The target is a nuclear transport factor 2 family protein from Microbacterium.

Target sequence: MDAIGREALTGIHQLERELVVRDFIALLNDRAHAELHPFLAENVVYRPSANKRVWGRPAVTRMIAELHEEFDQWTTHLESVAVCGDTVLTEQRLRLRLPGTSTVEVMGFASFRVAGAQISAWNQIHA

The starting design is a minibinder of 64 residues: NKKKITVTFARIFELFSDLIIKVLKEALDKMDDDDEDDDDYEIEIEVEPNEDGTYTIYAYKYKR

The two are predicted to dock like this:
């Protein structure tokens, strides 16, 4: 395979990784908990902040359901998306509402590692 | 003069404490009209672990 063919395959794989993340975020926004399972690697590691880790698909799935139970609104808008190798980088605007309060908007940034069309690492910062 | 928000969380508070506190502070700042003189207010957050493994968060807005 020549250099042009390798470039085309790289671009296709990067697009596929971006679409996995965009589809995952769309499912989160729809609160489609049963549909999340195929997007997460069995051994996924989620970091909801710099010093906390959640290990494995069952624990990450449970955490998402608990989060959606507690917040009346949790929606993520992707402002910018960039792909670097197997990593998808996202600049986010989140709209969050706790019961009995007004909606609050926060900025977020997250990296997602995608392996075999599944998210294997998800590192999140909120600001 | 006090404003109070009380929210009870399951175990997700352990994972999202900084974000939850930020959201409560910003929500509490918005509870009173923004055109009031509120530059002298302080916001206090108290976290109480409950016996059933949940957390109750008290957020208060005080005039200094």
């Amino acid at each position: 395979m020549d250099a042009i063919g390798r470039e085309a395959l790289t671009g296709i794989h990067q697009l596929e990784r971006e679409l996995v993340v965009r589809d995952f975020i769309a499912l989160l926004n729809d609160r489609a908990h049963a549909e999340l399972h195929p997007f997460l690697a069995e051994n996924v590691v989620y970091r909801p902040s710099a010093n906390k880790r959640v290990w494995g698909r069952p624990a990450v799935t449970r955490m998402i359901a608990e989060l959606h139970e507690e917040f009346d609104q949790w929606t993520t808008h992707l402002e910018s998306v960039a792909v670097c190798g197997d990593t998808v980088l996202t600049e986010q605007r989140l709209r969050l509402r706790l019961p009995g309060t007004s909606t609050v908007e926060v900025m977020g940034f997250a990296s997602f590692r995608v392996a075999g069309a599944q998210i294997s690492a998800w590192n999140q910062i909120h600001a | 003069n006090k404003k109070k928000i009380t929210v009870t969380f399951a175990r997700i508070f352990e994972l999202f404490s900084d974000l939850i506190i930020k959201v409560l502070k910003e929500a509490l700042d918005k509870m009173d009209d923004d055109d009031e003189d509120d530059d002298d207010y302080e916001i206090e957050i108290e976290v109480e672990p409950n016996e059933d493994g949940t957390y109750t968060i008290y957020a208060y807005k005080y005039k200094r």

The target's site is largely hydrophobic. It combines helical residues Met63 and Leu67, strand residues Tyr46, Trp74, Leu96, Val104, Val106 and His126, and loop residues Pro48, Val54, Phe71 and Leu98, with an acidic patch at Glu66 and Glu70. The binder meets this surface mainly through its first helix. All structures and binding outcomes described here are computed estimates, and none has been measured. Each trial changes binder residues in the running best, initially the starting design, and is compared with it.

## Trial 1: positions 11 and 26

Arg11His/Glu26Phe has an essentially neutral predicted effect and is not retained. In the binder helix, His11 forms a hydrogen bond to target Glu66, which arginine only grazed. Phe26 keeps the glutamate's contact with target Val104 and extends to Val106. Added contacts therefore need not yield a better design.

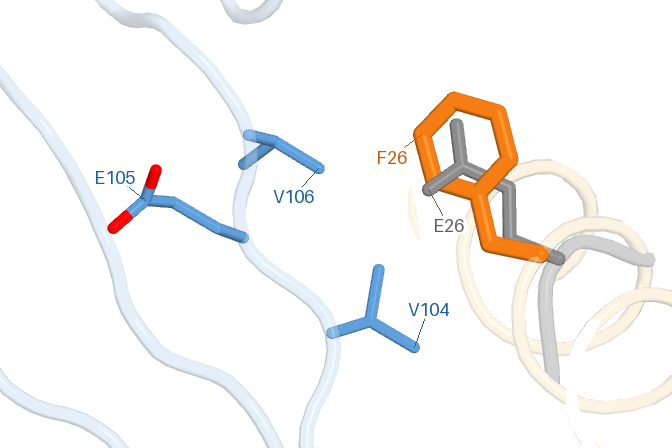
Glu26Phe beside target Val104, Glu105 and Val106, with the old side chain gray, the new one orange and target residues blue. Throughout, dashed lines are the polar contacts of just the one model drawn; the text goes by what most predictions agree on, which may be fewer bonds.

## Trial 2: positions 15 and 20

Leu15His/Ile20Phe is strongly disfavored by the calculation. In the running best, these helix residues rest against target Val54 and Phe71, respectively. The variant cannot be placed reliably on the target, so its contacts are unknown. Either a polar ring at 15 or extra bulk at 20 could disturb the hydrophobic fit.

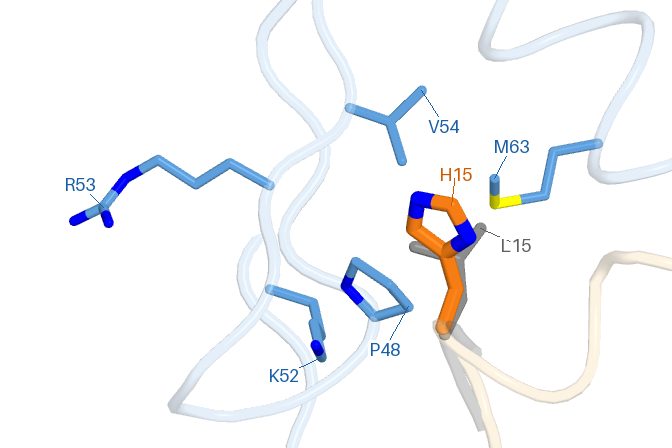
Leu15His among target Pro48, Lys52, Arg53, Val54 and Met63.

## Trial 3: positions 16 and 30

For Phe16Val/Lys30Tyr, the predicted effect is negative. Binder Phe16 nestles among target Tyr46, Pro48, Met63, Leu67 and Trp74, whereas valine only skims part of this pocket. Further along the helix, Tyr30 trades the lysine's hydrogen bond to the target Thr103 backbone for glancing contacts. Binder Leu15 also shifts from target Val54 to Met63. An underfilled pocket is a likely cause, although the lost hydrogen bond may contribute.

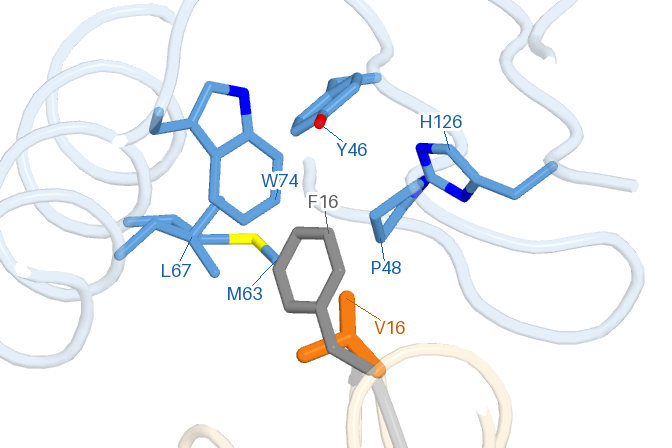
Phe16Val with target Tyr46, Pro48, Met63, Leu67, Trp74 and His126.

## Trial 4: positions 24 and 27

Leu24Met/Ala27Leu leaves the prediction about level, and the running best stands. Leu27 reaches beyond the alanine's partner, target Thr101, to Ser102 and Val104, but Met24 engages target Leu98 less than leucine did. Binder Ile5 and Val23 also lose target Thr101 and Leu96, respectively. The gains and losses may cancel.

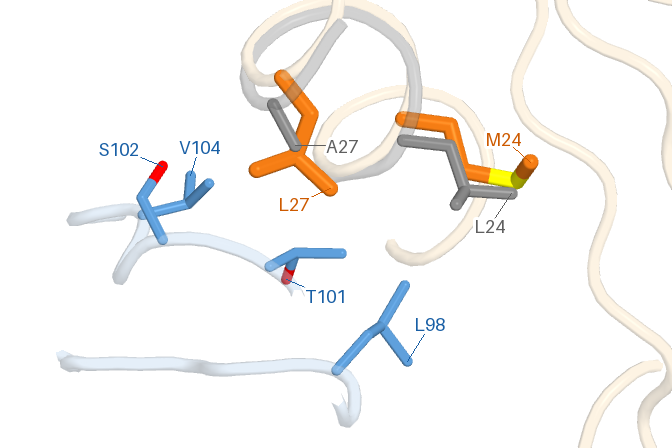
Leu24Met/Ala27Leu near target Leu98, Thr101, Ser102 and Val104.

## Trial 5: positions 12 and 16

The calculation disfavors Ile12Asn/Phe16Tyr. Binder Ile12 lies against target Glu66, Leu67 and Glu70, and asparagine exchanges these for Met63. Tyr16 preserves the phenylalanine's contacts and adds a hydrogen bond to target Tyr46. Lost nonpolar packing at 12 is a plausible explanation, but a cost of burying the tyrosine hydroxyl cannot be excluded.

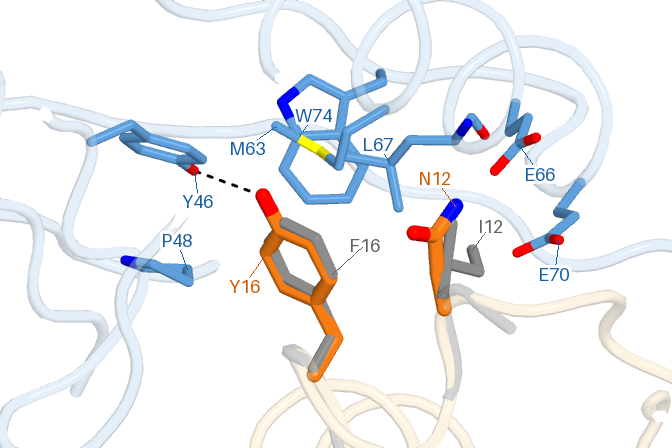
Ile12Asn/Phe16Tyr with target Tyr46, Pro48, Met63, Glu66, Leu67, Glu70 and Trp74.

## Trial 6: positions 9 and 26

For Phe9Leu/Glu26Leu, the predicted effect is positive, and the variant becomes the running best. In the binder's first strand, Leu9 stays against target Glu70 but lacks the phenylalanine's contact with Leu98. In the helix, Leu26 meets target Val104, as glutamate did. Leucine may suit this nonpolar neighbor better than a carboxylate, though the pair containing Phe26 was neutral, and neither change can be credited alone.

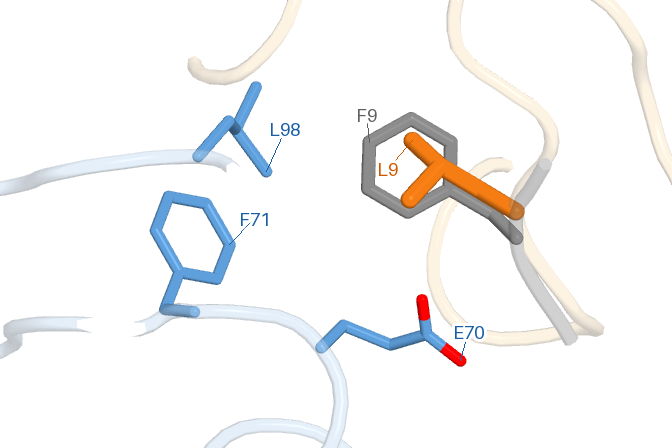
Phe9Leu beside target Glu70, Phe71 and Leu98.

## Trial 7: positions 12 and 27

Ile12Met/Ala27Val makes little difference to the calculation and is not carried forward. Met12 retains target Glu66, Leu67 and Glu70 but misses Phe71, which isoleucine reaches in the running best. Val27, like alanine, touches target Thr101. Binder Arg11 gains a salt bridge to target Glu66 while approaching the target's positive Arg62, so attraction may be offset by repulsion.

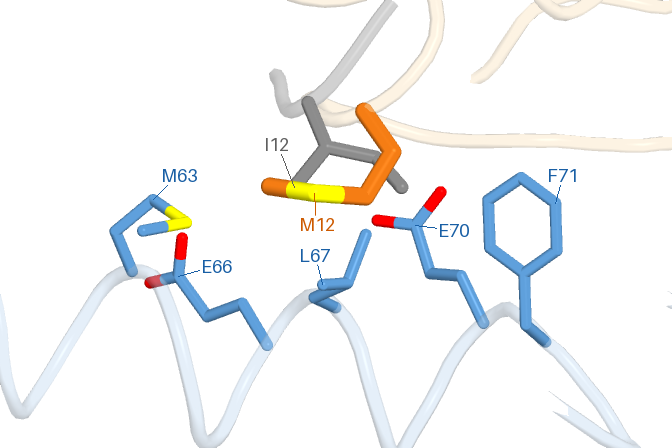
Ile12Met among target Met63, Glu66, Leu67, Glu70 and Phe71.

## Trial 8: positions 16 and 19

Phe16Tyr/Leu19Gln has a large negative predicted effect. Binder Leu19, a helical turn from Phe16, ordinarily sits against target Trp74, Leu96 and His126. No dependable arrangement of the new complex emerges. Because Tyr16 could occupy its pocket in trial 5, suspicion falls on placing a polar amide in the hydrophobic surroundings of position 19, although that change is not isolated.

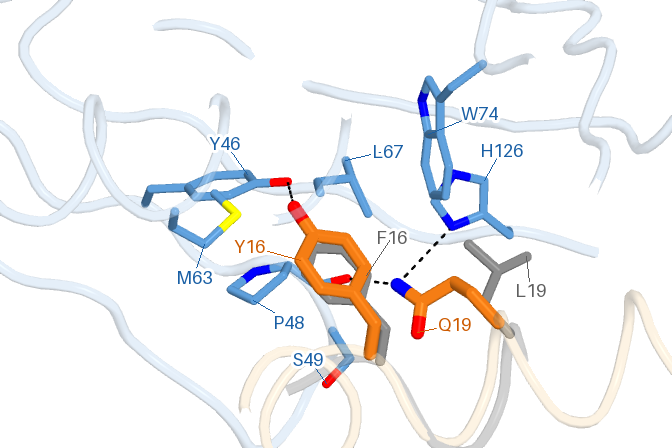
Phe16Tyr/Leu19Gln with target Tyr46, Pro48, Ser49, Met63, Leu67, Trp74 and His126.

## Trial 9: positions 19 and 24

Leu19Phe/Leu24Phe is disfavored by the calculation. Phe19 keeps the leucine's partners and adds target Val106, while position 24 moves from target Leu98 to Thr101. Elsewhere, binder Phe16 loses target Trp74, and binder Ile12 loses target Glu70. The larger rings may displace the helix enough to loosen its other packing.

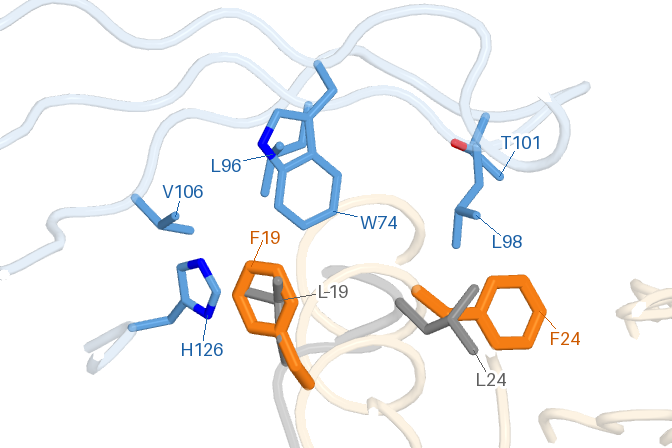
Leu19Phe/Leu24Phe against target Trp74, Leu96, Leu98, Thr101, Val106 and His126.

## Trial 10: positions 22 and 47

With Lys22Asn/Val47Ile, the prediction is practically unchanged, and neither change is kept. Binder Lys22 lies along target Val106 and Ala127, which the shorter asparagine scarcely reaches. Position 47, in the binder's second strand, has no persistent target contact with either side chain. The lysine's packing thus appears to contribute little.

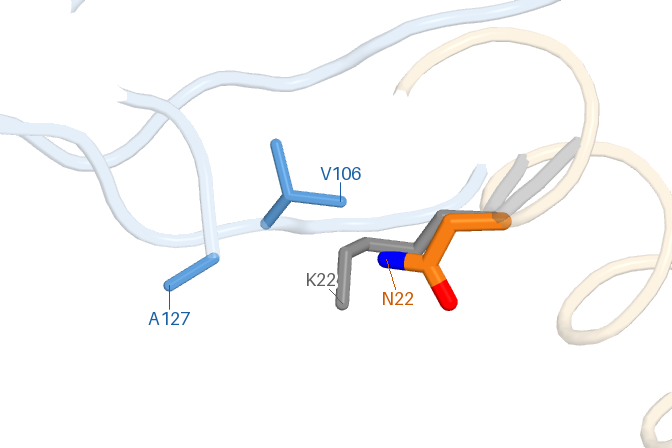
Lys22Asn next to target Val106 and Ala127.

## Trial 11: positions 12 and 27

The calculation strongly disfavors Ile12Lys/Ala27Thr. Lys12 forms a salt bridge with target Glu66 but gives up the isoleucine's contacts with Leu67, Glu70 and Phe71. Thr27 remains on target Thr101. Binder Leu15 shifts off target Val54, and binder Phe16 parts from target Trp74. A charge pair seems a poor substitute for nonpolar packing at 12, though Thr27 may share the cost.

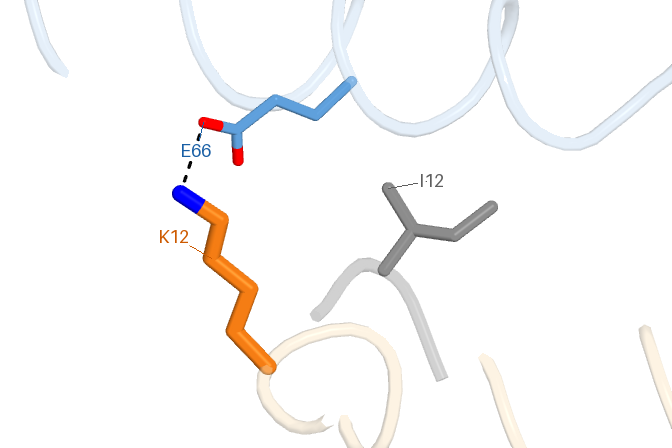
Ile12Lys beside target Glu66, with the old binder superimposed on the new pose.

## Trial 12: positions 16 and 26

The predicted effect of Phe16Trp/Leu26Ile is negative. Trp16 retains most of the phenylalanine's partners but loses target Trp74, suggesting that the larger indole seats differently. Ile26 meets target Val104 as leucine did, while nearby binder Lys22 loses target Val106. Isoleucine's lower helix propensity could also play a part.

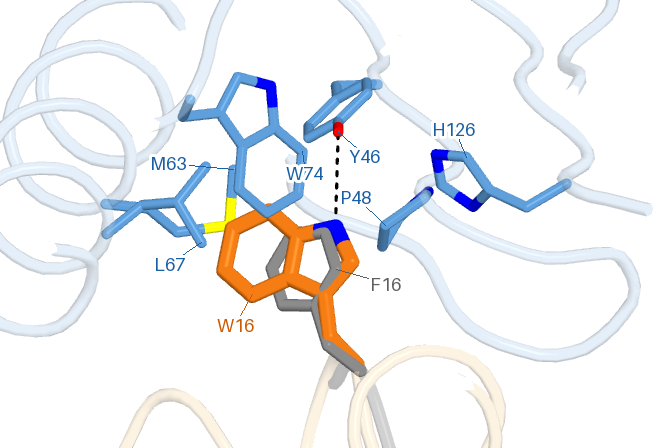
Phe16Trp among target Tyr46, Pro48, Met63, Leu67, Trp74 and His126.

## Trial 13: positions 2 and 43

Lys2Met/Ile43Tyr is favored by the calculation, and both changes join the running best. The positions lie in the binder's first and second strands, and neither maintains contact with the target before or after. The interface contacts do not explain this result.

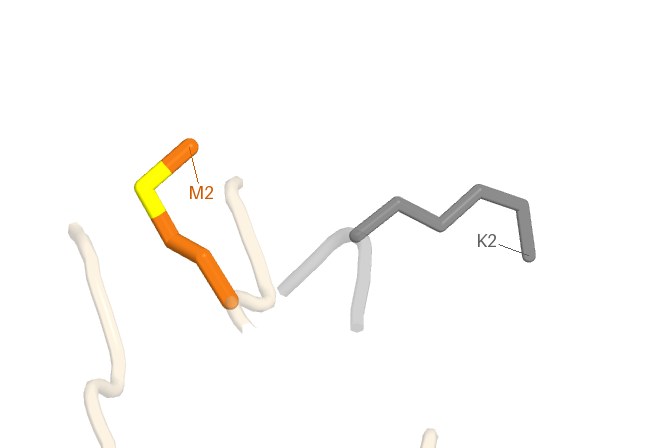
Lys2Met, with the old binder superimposed on the new pose and no target residue near enough to draw.

## Trial 14: positions 10 and 12

Ala10Gly/Ile12Met has a positive predicted effect and is carried forward. In the binder loop preceding the helix, Ala10 only brushes target Glu70, whereas Gly10 forms a backbone hydrogen bond to it. Met12 exchanges target Phe71 for Met63 and retains Glu66, Leu67 and Glu70. Glycine's flexibility may permit the new bond. Met12 belonged to a neutral pair in trial 7, which points toward Gly10 or the combination, but the backgrounds differ.

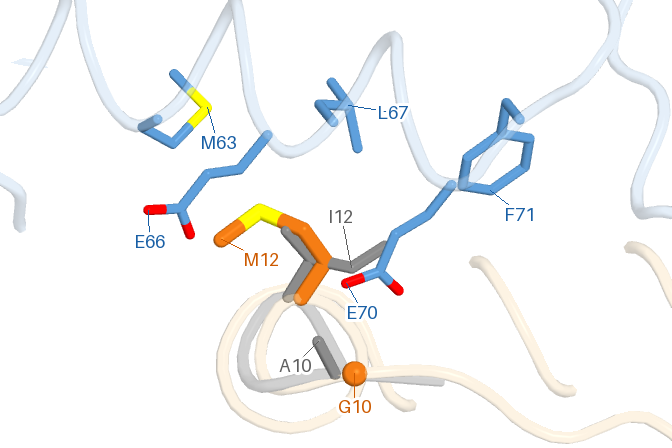
Ala10Gly/Ile12Met with target Met63, Glu66, Leu67, Glu70 and Phe71.

## Trial 15: positions 16 and 30

The calculation disfavors Phe16Trp/Lys30Thr. Trp16 again lacks the phenylalanine's contact with target Trp74. Thr30 hydrogen bonds to target Ser102, replacing the lysine's bond to the Thr103 backbone. A repeated decline with a different accompanying change supports the inference that tryptophan fits the pocket less well.

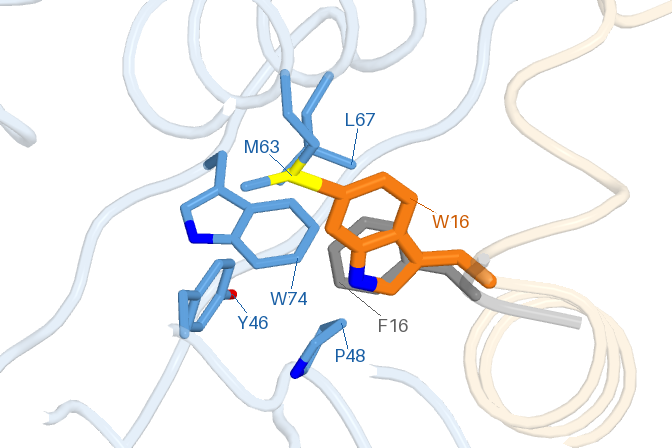
Phe16Trp with target Tyr46, Pro48, Met63, Leu67 and Trp74.

## Trial 16: positions 9 and 22

For Leu9Arg/Lys22Tyr, the predicted effect is strongly negative. Binder Leu9 rests on target Leu98 in the running best, whereas arginine forms a salt bridge with target Glu69. Tyr22 preserves the lysine's contacts with target Val106 and Ala127. Binder Gly10 loses its hydrogen bond to target Glu70, and binder Phe16 loses target Trp74. Arginine may pull the adjoining loop out of position, though an effect of Tyr22 remains possible.

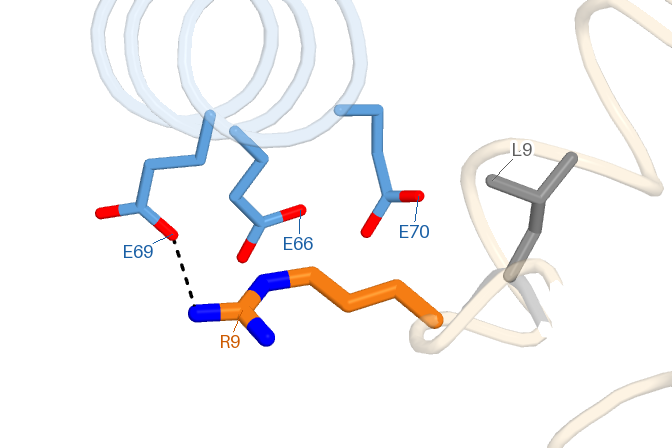
Leu9Arg near target Glu66, Glu69 and Glu70, with the old binder superimposed on the new pose.

## The resulting design and the target's preferences

The best design overall comes from trial 14 and carries Lys2Met/Phe9Leu/Ala10Gly/Ile12Met/Glu26Leu/Ile43Tyr. The calculation favors it over the start by a large margin, and its interface is predicted with confidence.

Final sequence: NMKKITVTLGRMFELFSDLIIKVLKLALDKMDDDDEDDDDYEYEIEVEPNEDGTYTIYAYKYKR

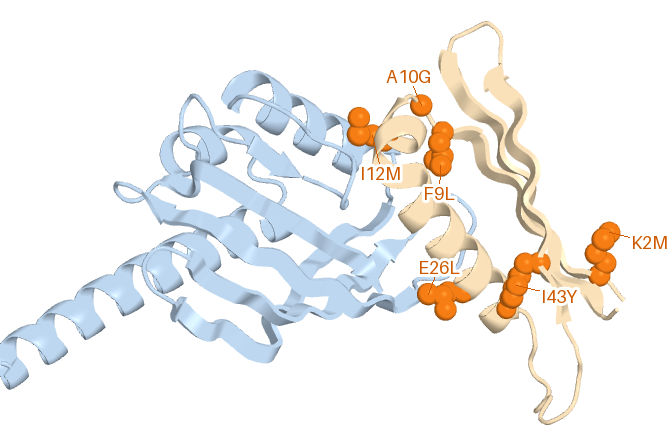
The whole final complex, with the target pale blue, the binder pale orange and side chains that differ from the start as orange spheres.

The predictions favor a binder helix whose hydrophobic face is closely matched in size to the site. Its center is Phe16, in the pocket lined by target Tyr46, Pro48, Met63, Leu67 and Trp74. Around it, the favored binders carry isoleucine or methionine at 12, leucine at 15, 19 and 24, isoleucine at 20 and valine at 23. At the edges, the best design places Leu9 on target Leu98 and Leu26 on target Val104, with hydrogen bonds from the Gly10 backbone to target Glu70 and from Lys30 to the target Thr103 backbone. Binder positions 11, 22 and 27 appear to tolerate some variation.

The predictions disfavor variants with polar or charged residues at binder positions 9, 12, 15 or 19, aromatic bulk at 19, 20 or 24, or valine, tyrosine or tryptophan at 16, although each of these is seen only in paired changes. Loss of the contact between binder Phe16 and target Trp74 recurs among the disfavored designs. Overall, the calculation favors preserving this nonpolar packing over gaining a salt bridge or hydrogen bond at its expense.